Client: An exposed phenylalanine marks this site on a translation elongation factor EFTu-like domain-containing protein from Mycobacteriaceae.

The target is: MFSMPIDDVFYIKGRGVVATGTIAEGSLRVGDQVWIGDRATVVDGIESFRKRRDEASVGDTIGVLFRSLTKAEVDPGAVLTGERGEDRGATFRL

The starting minibinder is: DEEKTEAMDKLYEIMLELAKKGEFEEIIRRFREFVEKYDISPELAKLIFQIFINYILEEIAEQ

In silico complex, binder last:
């Protein structure tokens, strides 16, 4: 199970809405279906410090891009949720 | 926090216009003032700045 409390929300003309936060549990990938309350949407991008990413996991501070939402549909203080569990990383296992 | 959210949208647009004029020192000053005013954590500030600059540079390159 994925969750990320949303810290900040901003709109980038021509790109979409970005919600920032730190992943509290689970993991996230571009293309995942996620929820803000009862509203379902799809992750269109993940930004992290130093690079654009396809995935992120617990403890990462990221920006999540939503091309399909308006700013009114994403509230600071809401929680972004999803179904993807924690990815322990391919290299973590021995 | 509607005031912070509106200020953040305005900040992006201001930085975009400054970048088009080549006023990069003003970009840094405006962003630093925003971070100080809203007490944004250093880690979050670095992330937001990078997101803004990456998108600004992409927008300018498309002109």
């Amino acid at each position: 199970m994925f969750s990320m409390p949303i810290d900040d929300v901003f709109y980038i003309k021509g790109r979409g809405v970005v919600a920032t936060g730190t992943i509290a549990e689970g993991s996230l990938r571009v293309g995942d279906q996620v929820w803000i309350g009862d509203r379902a949407t799809v992750v269109d991008g993940i930004e992290s410090f130093r690079k654009r990413r396809d995935e992120a996991s617990v403890g990462d501070t990221i920006g999540v891009l939503f091309r399909s939402l308006t700013k009114a549909e994403v509230d600071p203080g809401a929680v972004l949720t999803g179904e993807r569990g924690e990815d322990r990383g391919a290299t973590f296992r021995l | 926090d509607e005031e912070k959210t509106e200020a953040m949208d305005k900040l992006y647009e201001i930085m975009l216009e400054l970048a088009k004029k080549g006023e990069f020192e003003e970009i840094i000053r405006r962003f630093r003032e925003f971070v100080e005013k809203y007490d944004i954590s250093p880690e979050l500030a670095k992330l937001i700045f990078q997101i803004f600059i990456n998108y600004i540079l992409e927008e300018i390159a498309e002109q």

Consultant: That is target Phe10, which meets binder helices 1 and 3. All structures here, and all verdicts on whether binding rises, falls or holds, are computed rather than measured. Each design is compared with the parent, the best so far. Swapped residues are the binder's; their partners are the target's.

Client: In helix 1, threonine 5 rests against Lys71 and tyrosine 12 against Ile12. What about threonine 5 to methionine with tyrosine 12 to tryptophan?

Consultant: Predicted binding is essentially unchanged, so the parent stays. Both keep their partners and methionine adds Pro76, apparently to little effect.

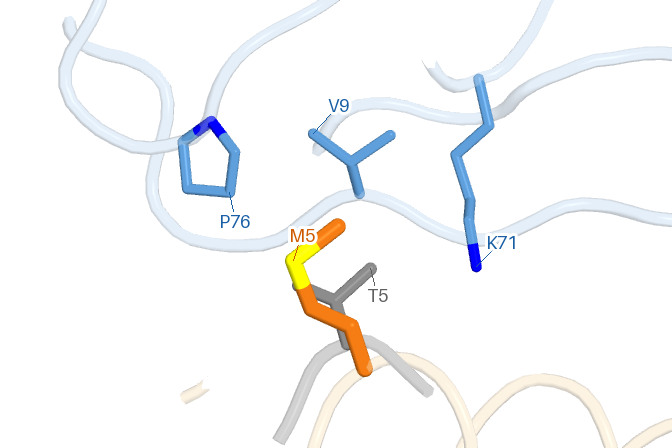
Threonine 5 to methionine near Lys71 and Pro76, with the old side chain gray, the new orange and target residues blue. Only one of the repeated predictions is pictured each time, with dashes for its possible hydrogen bonds; the text counts only contacts that most of the models share.

Client: And glutamate 13 to arginine, leucine 47 to lysine and phenylalanine 52 to valine? Glutamate grazes Lys13; in helix 3, leucine contacts Glu47, Ser48, Thr61 and Ile62, and phenylalanine contacts Phe10 and Ile12.

Consultant: That ranks far worse, and no reliable pose emerges. Burying a charge while shrinking an aromatic could undermine the packing.

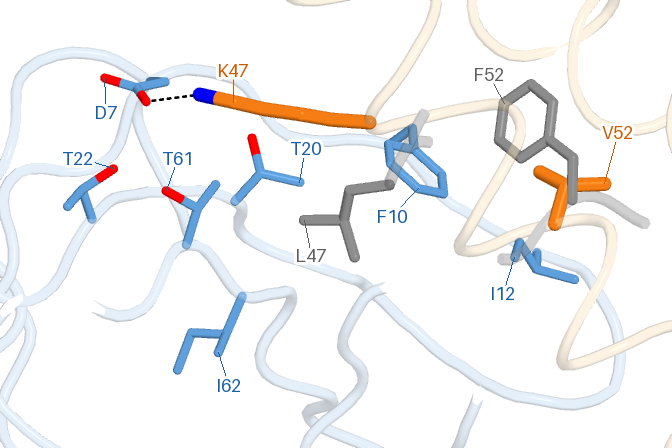
Leucine 47 to lysine and phenylalanine 52 to valine, near target Phe10 and Thr61.

Client: What of glutamate 2 to arginine, aspartate 9 to threonine and asparagine 54 to arginine? Only aspartate has steady partners, Lys71 and the Tyr11 backbone.

Consultant: Predicted binding is greatly improved, making this the parent. Arg2 reaches Asp75 and the Lys71 backbone, Thr9 keeps the Tyr11 hydrogen bond, and Arg54 pairs with Glu47, though near positive Arg52. The new salt bridges probably help, but no swap is isolated.

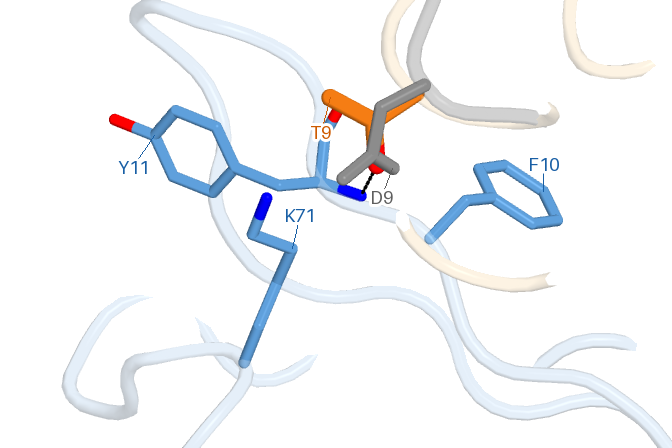
Aspartate 9 to threonine beside target Tyr11 and Lys71.

Client: Take glutamate 6 to aspartate and glutamine 50 to alanine. Glutamate pairs with Lys71; glutamine lies against Phe49 and hydrogen-bonds to the Ser48 and Arg50 backbones.

Consultant: The calculation strongly favors this design, our new parent. Asp6 keeps Lys71 and Ala50 keeps Phe49, while binder Arg54 gains hydrogen bonds to the Ser48 and Phe49 backbones. Alanine may clear room for that arginine.

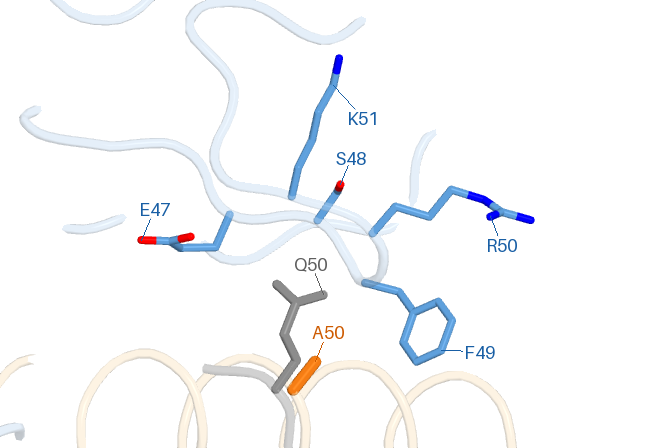
Glutamine 50 to alanine beside target Ser48, Phe49 and Arg50.

Client: How about tyrosine 12 to valine, glutamate 13 to glutamine and glutamate 43 to arginine? They respectively contact Ile12, graze Lys13 and hydrogen-bond to Thr61.

Consultant: It ranks about level, and the parent stands. Val12 leaves Ile12, and Arg43 touches Thr61 without the hydrogen bond, suggesting both interactions are dispensable.

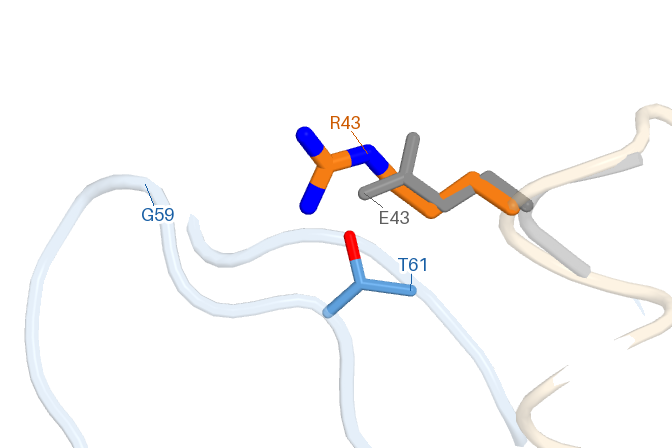
Glutamate 43 to arginine near target Gly59 and Thr61.

Client: And threonine 9 to glutamate with arginine 54 to lysine? Threonine holds Tyr11; arginine holds Glu47 and the adjoining loop.

Consultant: Predicted binding is reduced. Glu9 pairs with Lys71 and Lys54 with Glu47, but both lose their backbone hydrogen bonds, and lysine approaches positive Arg53. Charge alone seems insufficient.

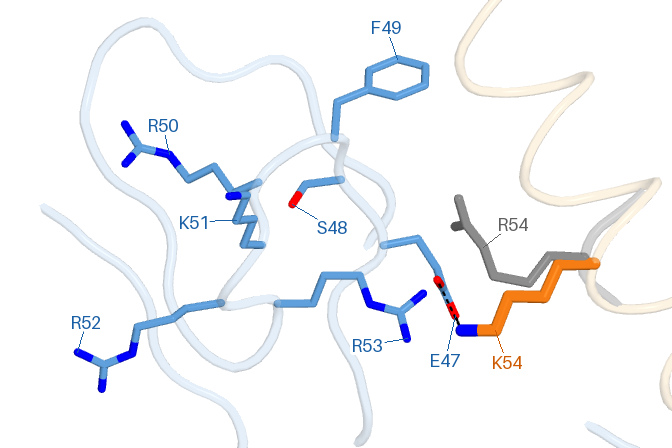
Arginine 54 to lysine near target Glu47 and Arg53.

Client: Consider glutamate 43 to isoleucine, lysine 46 to glutamate and arginine 54 to isoleucine, whose partners include Thr61, Phe49 and Glu47 respectively.

Consultant: That is far inferior by the score. Thr61 and Phe49 remain in contact, but Ile54 merely brushes Arg52. Losing arginine's polar network is the likeliest cause.

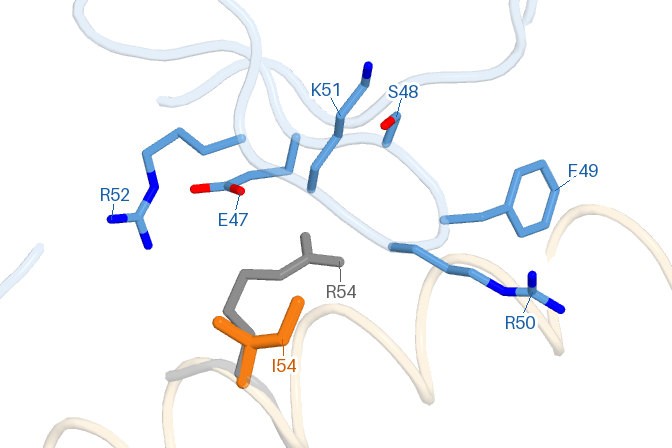
Arginine 54 to isoleucine near target Glu47 and Arg52.

Client: What about leucine 47 to histidine, isoleucine 51 to asparagine and glutamate 58 to aspartate? Leucine nestles by Thr20 and Ile62, isoleucine meets Phe10 and Glu47, and glutamate pairs with Arg15 and Arg52.

Consultant: It is strongly disfavored, with no dependable placement on the target. Polar replacements probably suit this hydrophobic contact poorly, and aspartate has less reach.

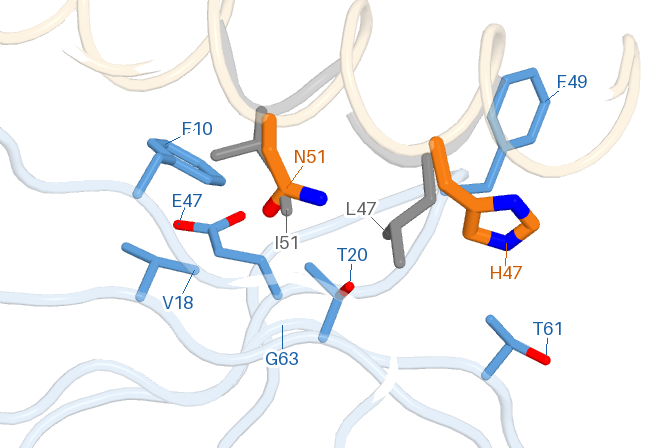
Leucine 47 to histidine and isoleucine 51 to asparagine, near target Phe10 and Thr20.

Client: And methionine 8 to leucine, phenylalanine 24 to tyrosine and lysine 46 to glycine? Methionine touches Asp8 and Phe10, lysine touches Phe49, and phenylalanine, in helix 2, has no steady partner.

Consultant: This ranks better and becomes the parent. Leu8 keeps both partners, Tyr24 gains none and Gly46 only skims Phe49. The contacts don't explain the gain.

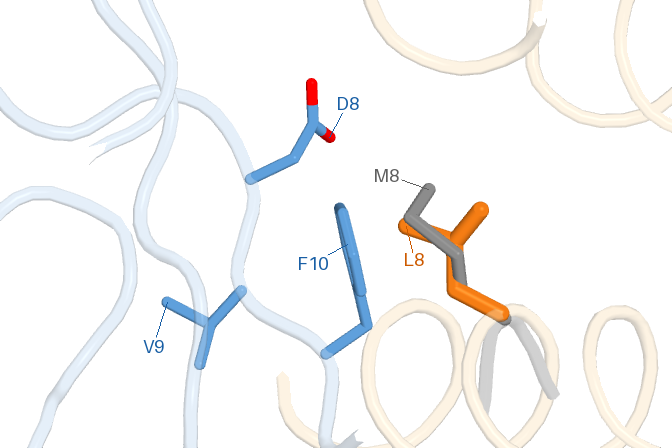
Methionine 8 to leucine beside target Asp8 and Phe10.

Client: Take leucine 47 to isoleucine and alanine 50 to glutamate. Leucine sits by Thr20 and Ile62, alanine against Phe49.

Consultant: The pair is predicted to diminish binding sharply. Glu50 gains a salt bridge to Arg50, but Ile47 loses Thr20 and Ile62, perhaps because it branches nearer the backbone.

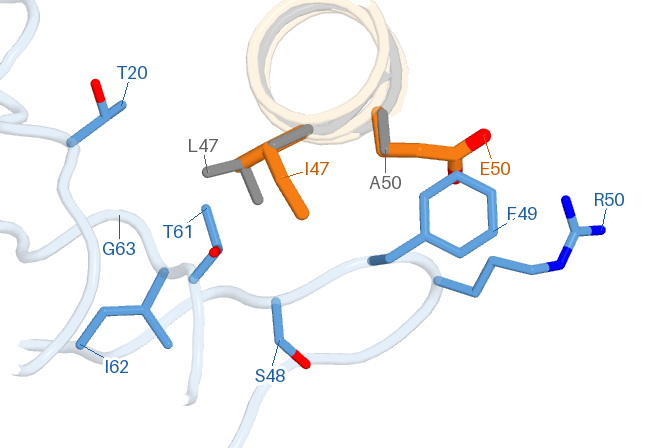
Leucine 47 to isoleucine and alanine 50 to glutamate, near target Thr20, Arg50 and Ile62.

Client: What of lysine 4 to alanine, threonine 9 to lysine and alanine 50 to isoleucine? Their partners are Asp8, Tyr11 and Phe49.

Consultant: Predicted binding falls steeply, and the pose is uncertain. Possible causes include removing the Asp8 salt bridge, repelling target Lys71 and crowding the Phe49 loop.

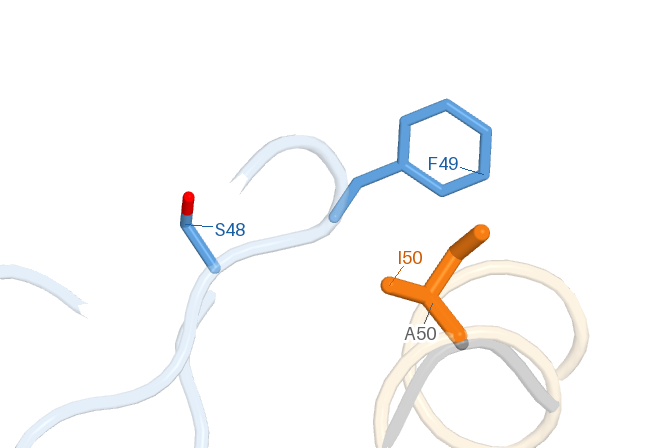
Alanine 50 to isoleucine, overlaid on the parent's pose beside target Ser48 and Phe49.

Client: How about leucine 47 to phenylalanine, by Thr20 and Ile62, with arginine 54 to tyrosine, opposite Glu47?

Consultant: It ranks far worse. Phenylalanine retains leucine's partners, whereas tyrosine hardly reaches Glu47, so suspicion falls mainly on losing arginine.

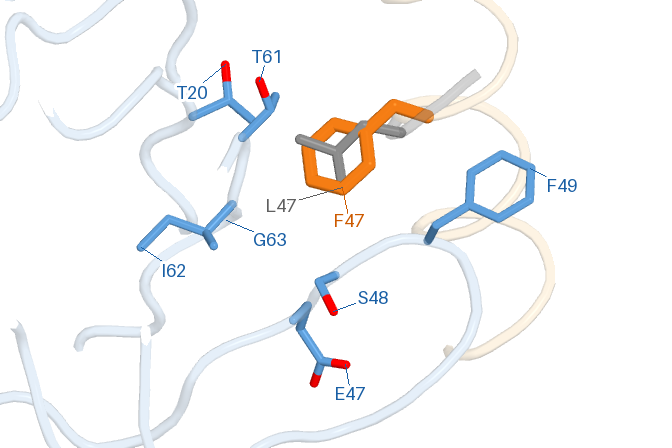
Leucine 47 to phenylalanine among target Thr20, Phe49 and Ile62.

Client: And arginine 2 to leucine, alanine 50 to methionine and phenylalanine 52 to valine? Arginine holds Asp75 and the Lys71, Ala72 and Val74 backbones; the others touch Phe49 and Phe10.

Consultant: The calculation heavily disfavors it. Leu2 has no steady partner, while Met50 and Val52 keep theirs. Binder Ile48 also loses Phe10, so disturbed packing may contribute.

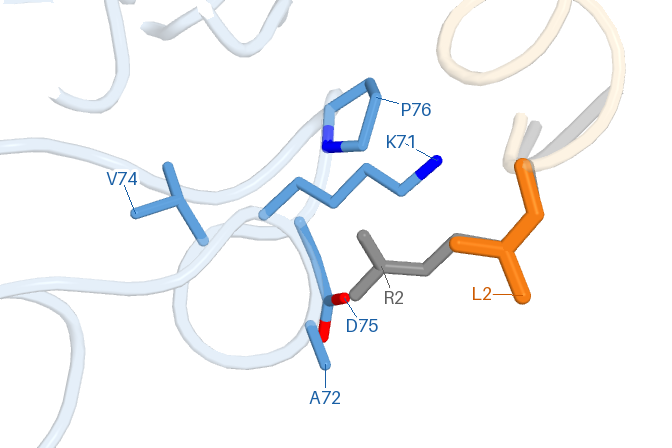
Arginine 2 to leucine near target Lys71 and Asp75.

Client: Consider arginine 2 to tyrosine, leucine 47 to glycine and tyrosine 55 to tryptophan. Arginine and leucine sit as before; tyrosine contacts Ile12 and Arg15 and hydrogen-bonds to Glu47.

Consultant: Predicted binding is greatly reduced. Tyr2 hydrogen-bonds to Asp75, Trp55 adds Val18 but loses its hydrogen bond, and Gly47 only grazes Phe49. The gap left by leucine is plausibly costly.

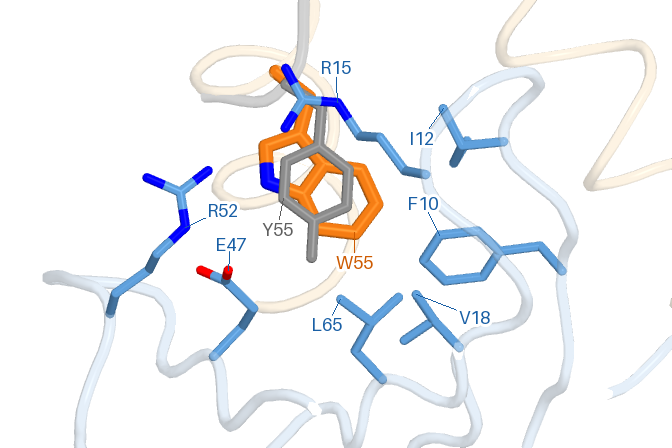
Tyrosine 55 to tryptophan near target Ile12, Val18 and Glu47.

Client: What about aspartate 1 to leucine, leucine 44 to proline and arginine 54 to threonine? They respectively brush Pro76, contact Asp7, and hold Glu47 and its adjoining loop.

Consultant: That is inferior by the score. Leu1 and Pro44 lack steady contacts, and Thr54 just skims Arg52. Arginine's loss probably matters, and proline may strain helix 3.

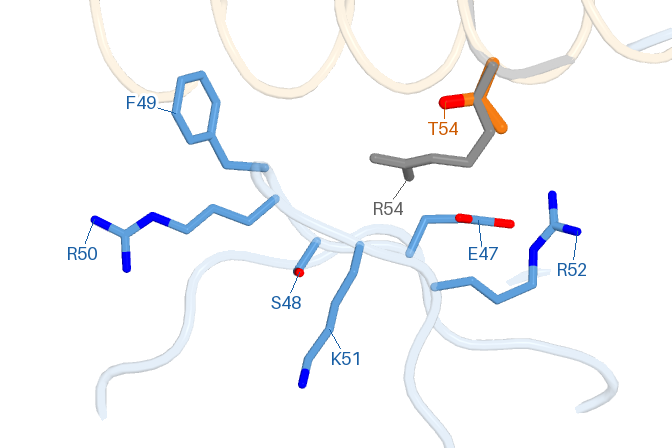
Arginine 54 to threonine near target Glu47 and Arg52.

Client: And arginine 2 to methionine with threonine 5 to serine? Arginine holds the Asp75 region; threonine touches Val9 and Lys71, hydrogen-bonding to the Val9 backbone.

Consultant: Predicted binding is about the same, so the parent stays. Ser5 keeps the hydrogen bond, while Met2 only brushes Lys71. Binder Arg2 therefore looks replaceable, and the earlier drops on replacing it probably owe more to the accompanying swaps.

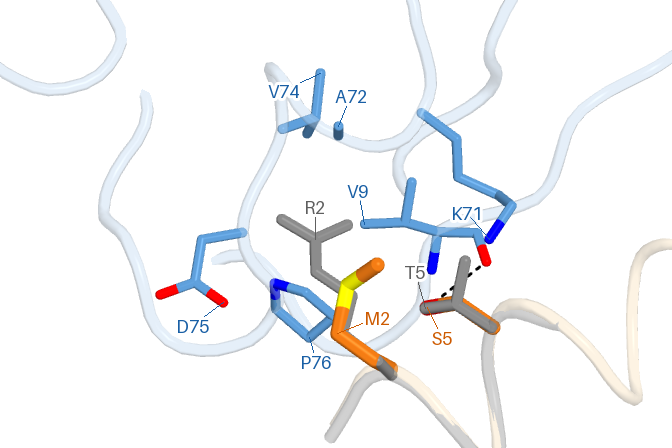
Threonine 5 to serine and arginine 2 to methionine, near target Val9, Lys71 and Asp75.

Client: Which design is best overall?

Consultant: The current parent, which ranks far better than the start and has a confidently predicted interface. It carries forward Arg2, Asp6, Leu8, Thr9, Tyr24, Gly46, Ala50 and Arg54.

Its sequence is: DREKTDALTKLYEIMLELAKKGEYEEIIRRFREFVEKYDISPELAGLIFAIFIRYILEEIAEQ

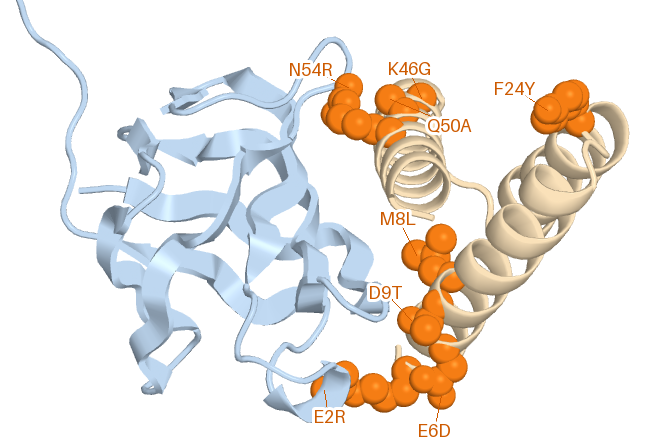
The whole complex, target pale blue and binder pale orange, with side chains changed from the start as orange spheres.

Client: So what does this target want?

Consultant: The predictions favor hydrophobic cover for target Phe10 from binder Leu8, Ile48, Ile51 and Phe52, with Leu47 fitted against target Thr20 and Ile62. They favor arginine at binder position 54, reaching both target Glu47 and the loop backbone, with a small alanine nearby at 50. Binder hydroxyl side chains at 5 and 9 suit the target's strand backbone, while binder Lys4, Asp6 and Glu58 meet opposite charges.

Because the swaps come in groups, individual roles remain inferences. Still, the calculation disfavors designs that replace binder Arg54 or Leu47, enlarge Ala50 or shrink Phe52, whereas positions 2, 5, 12 and 43 appear more forgiving.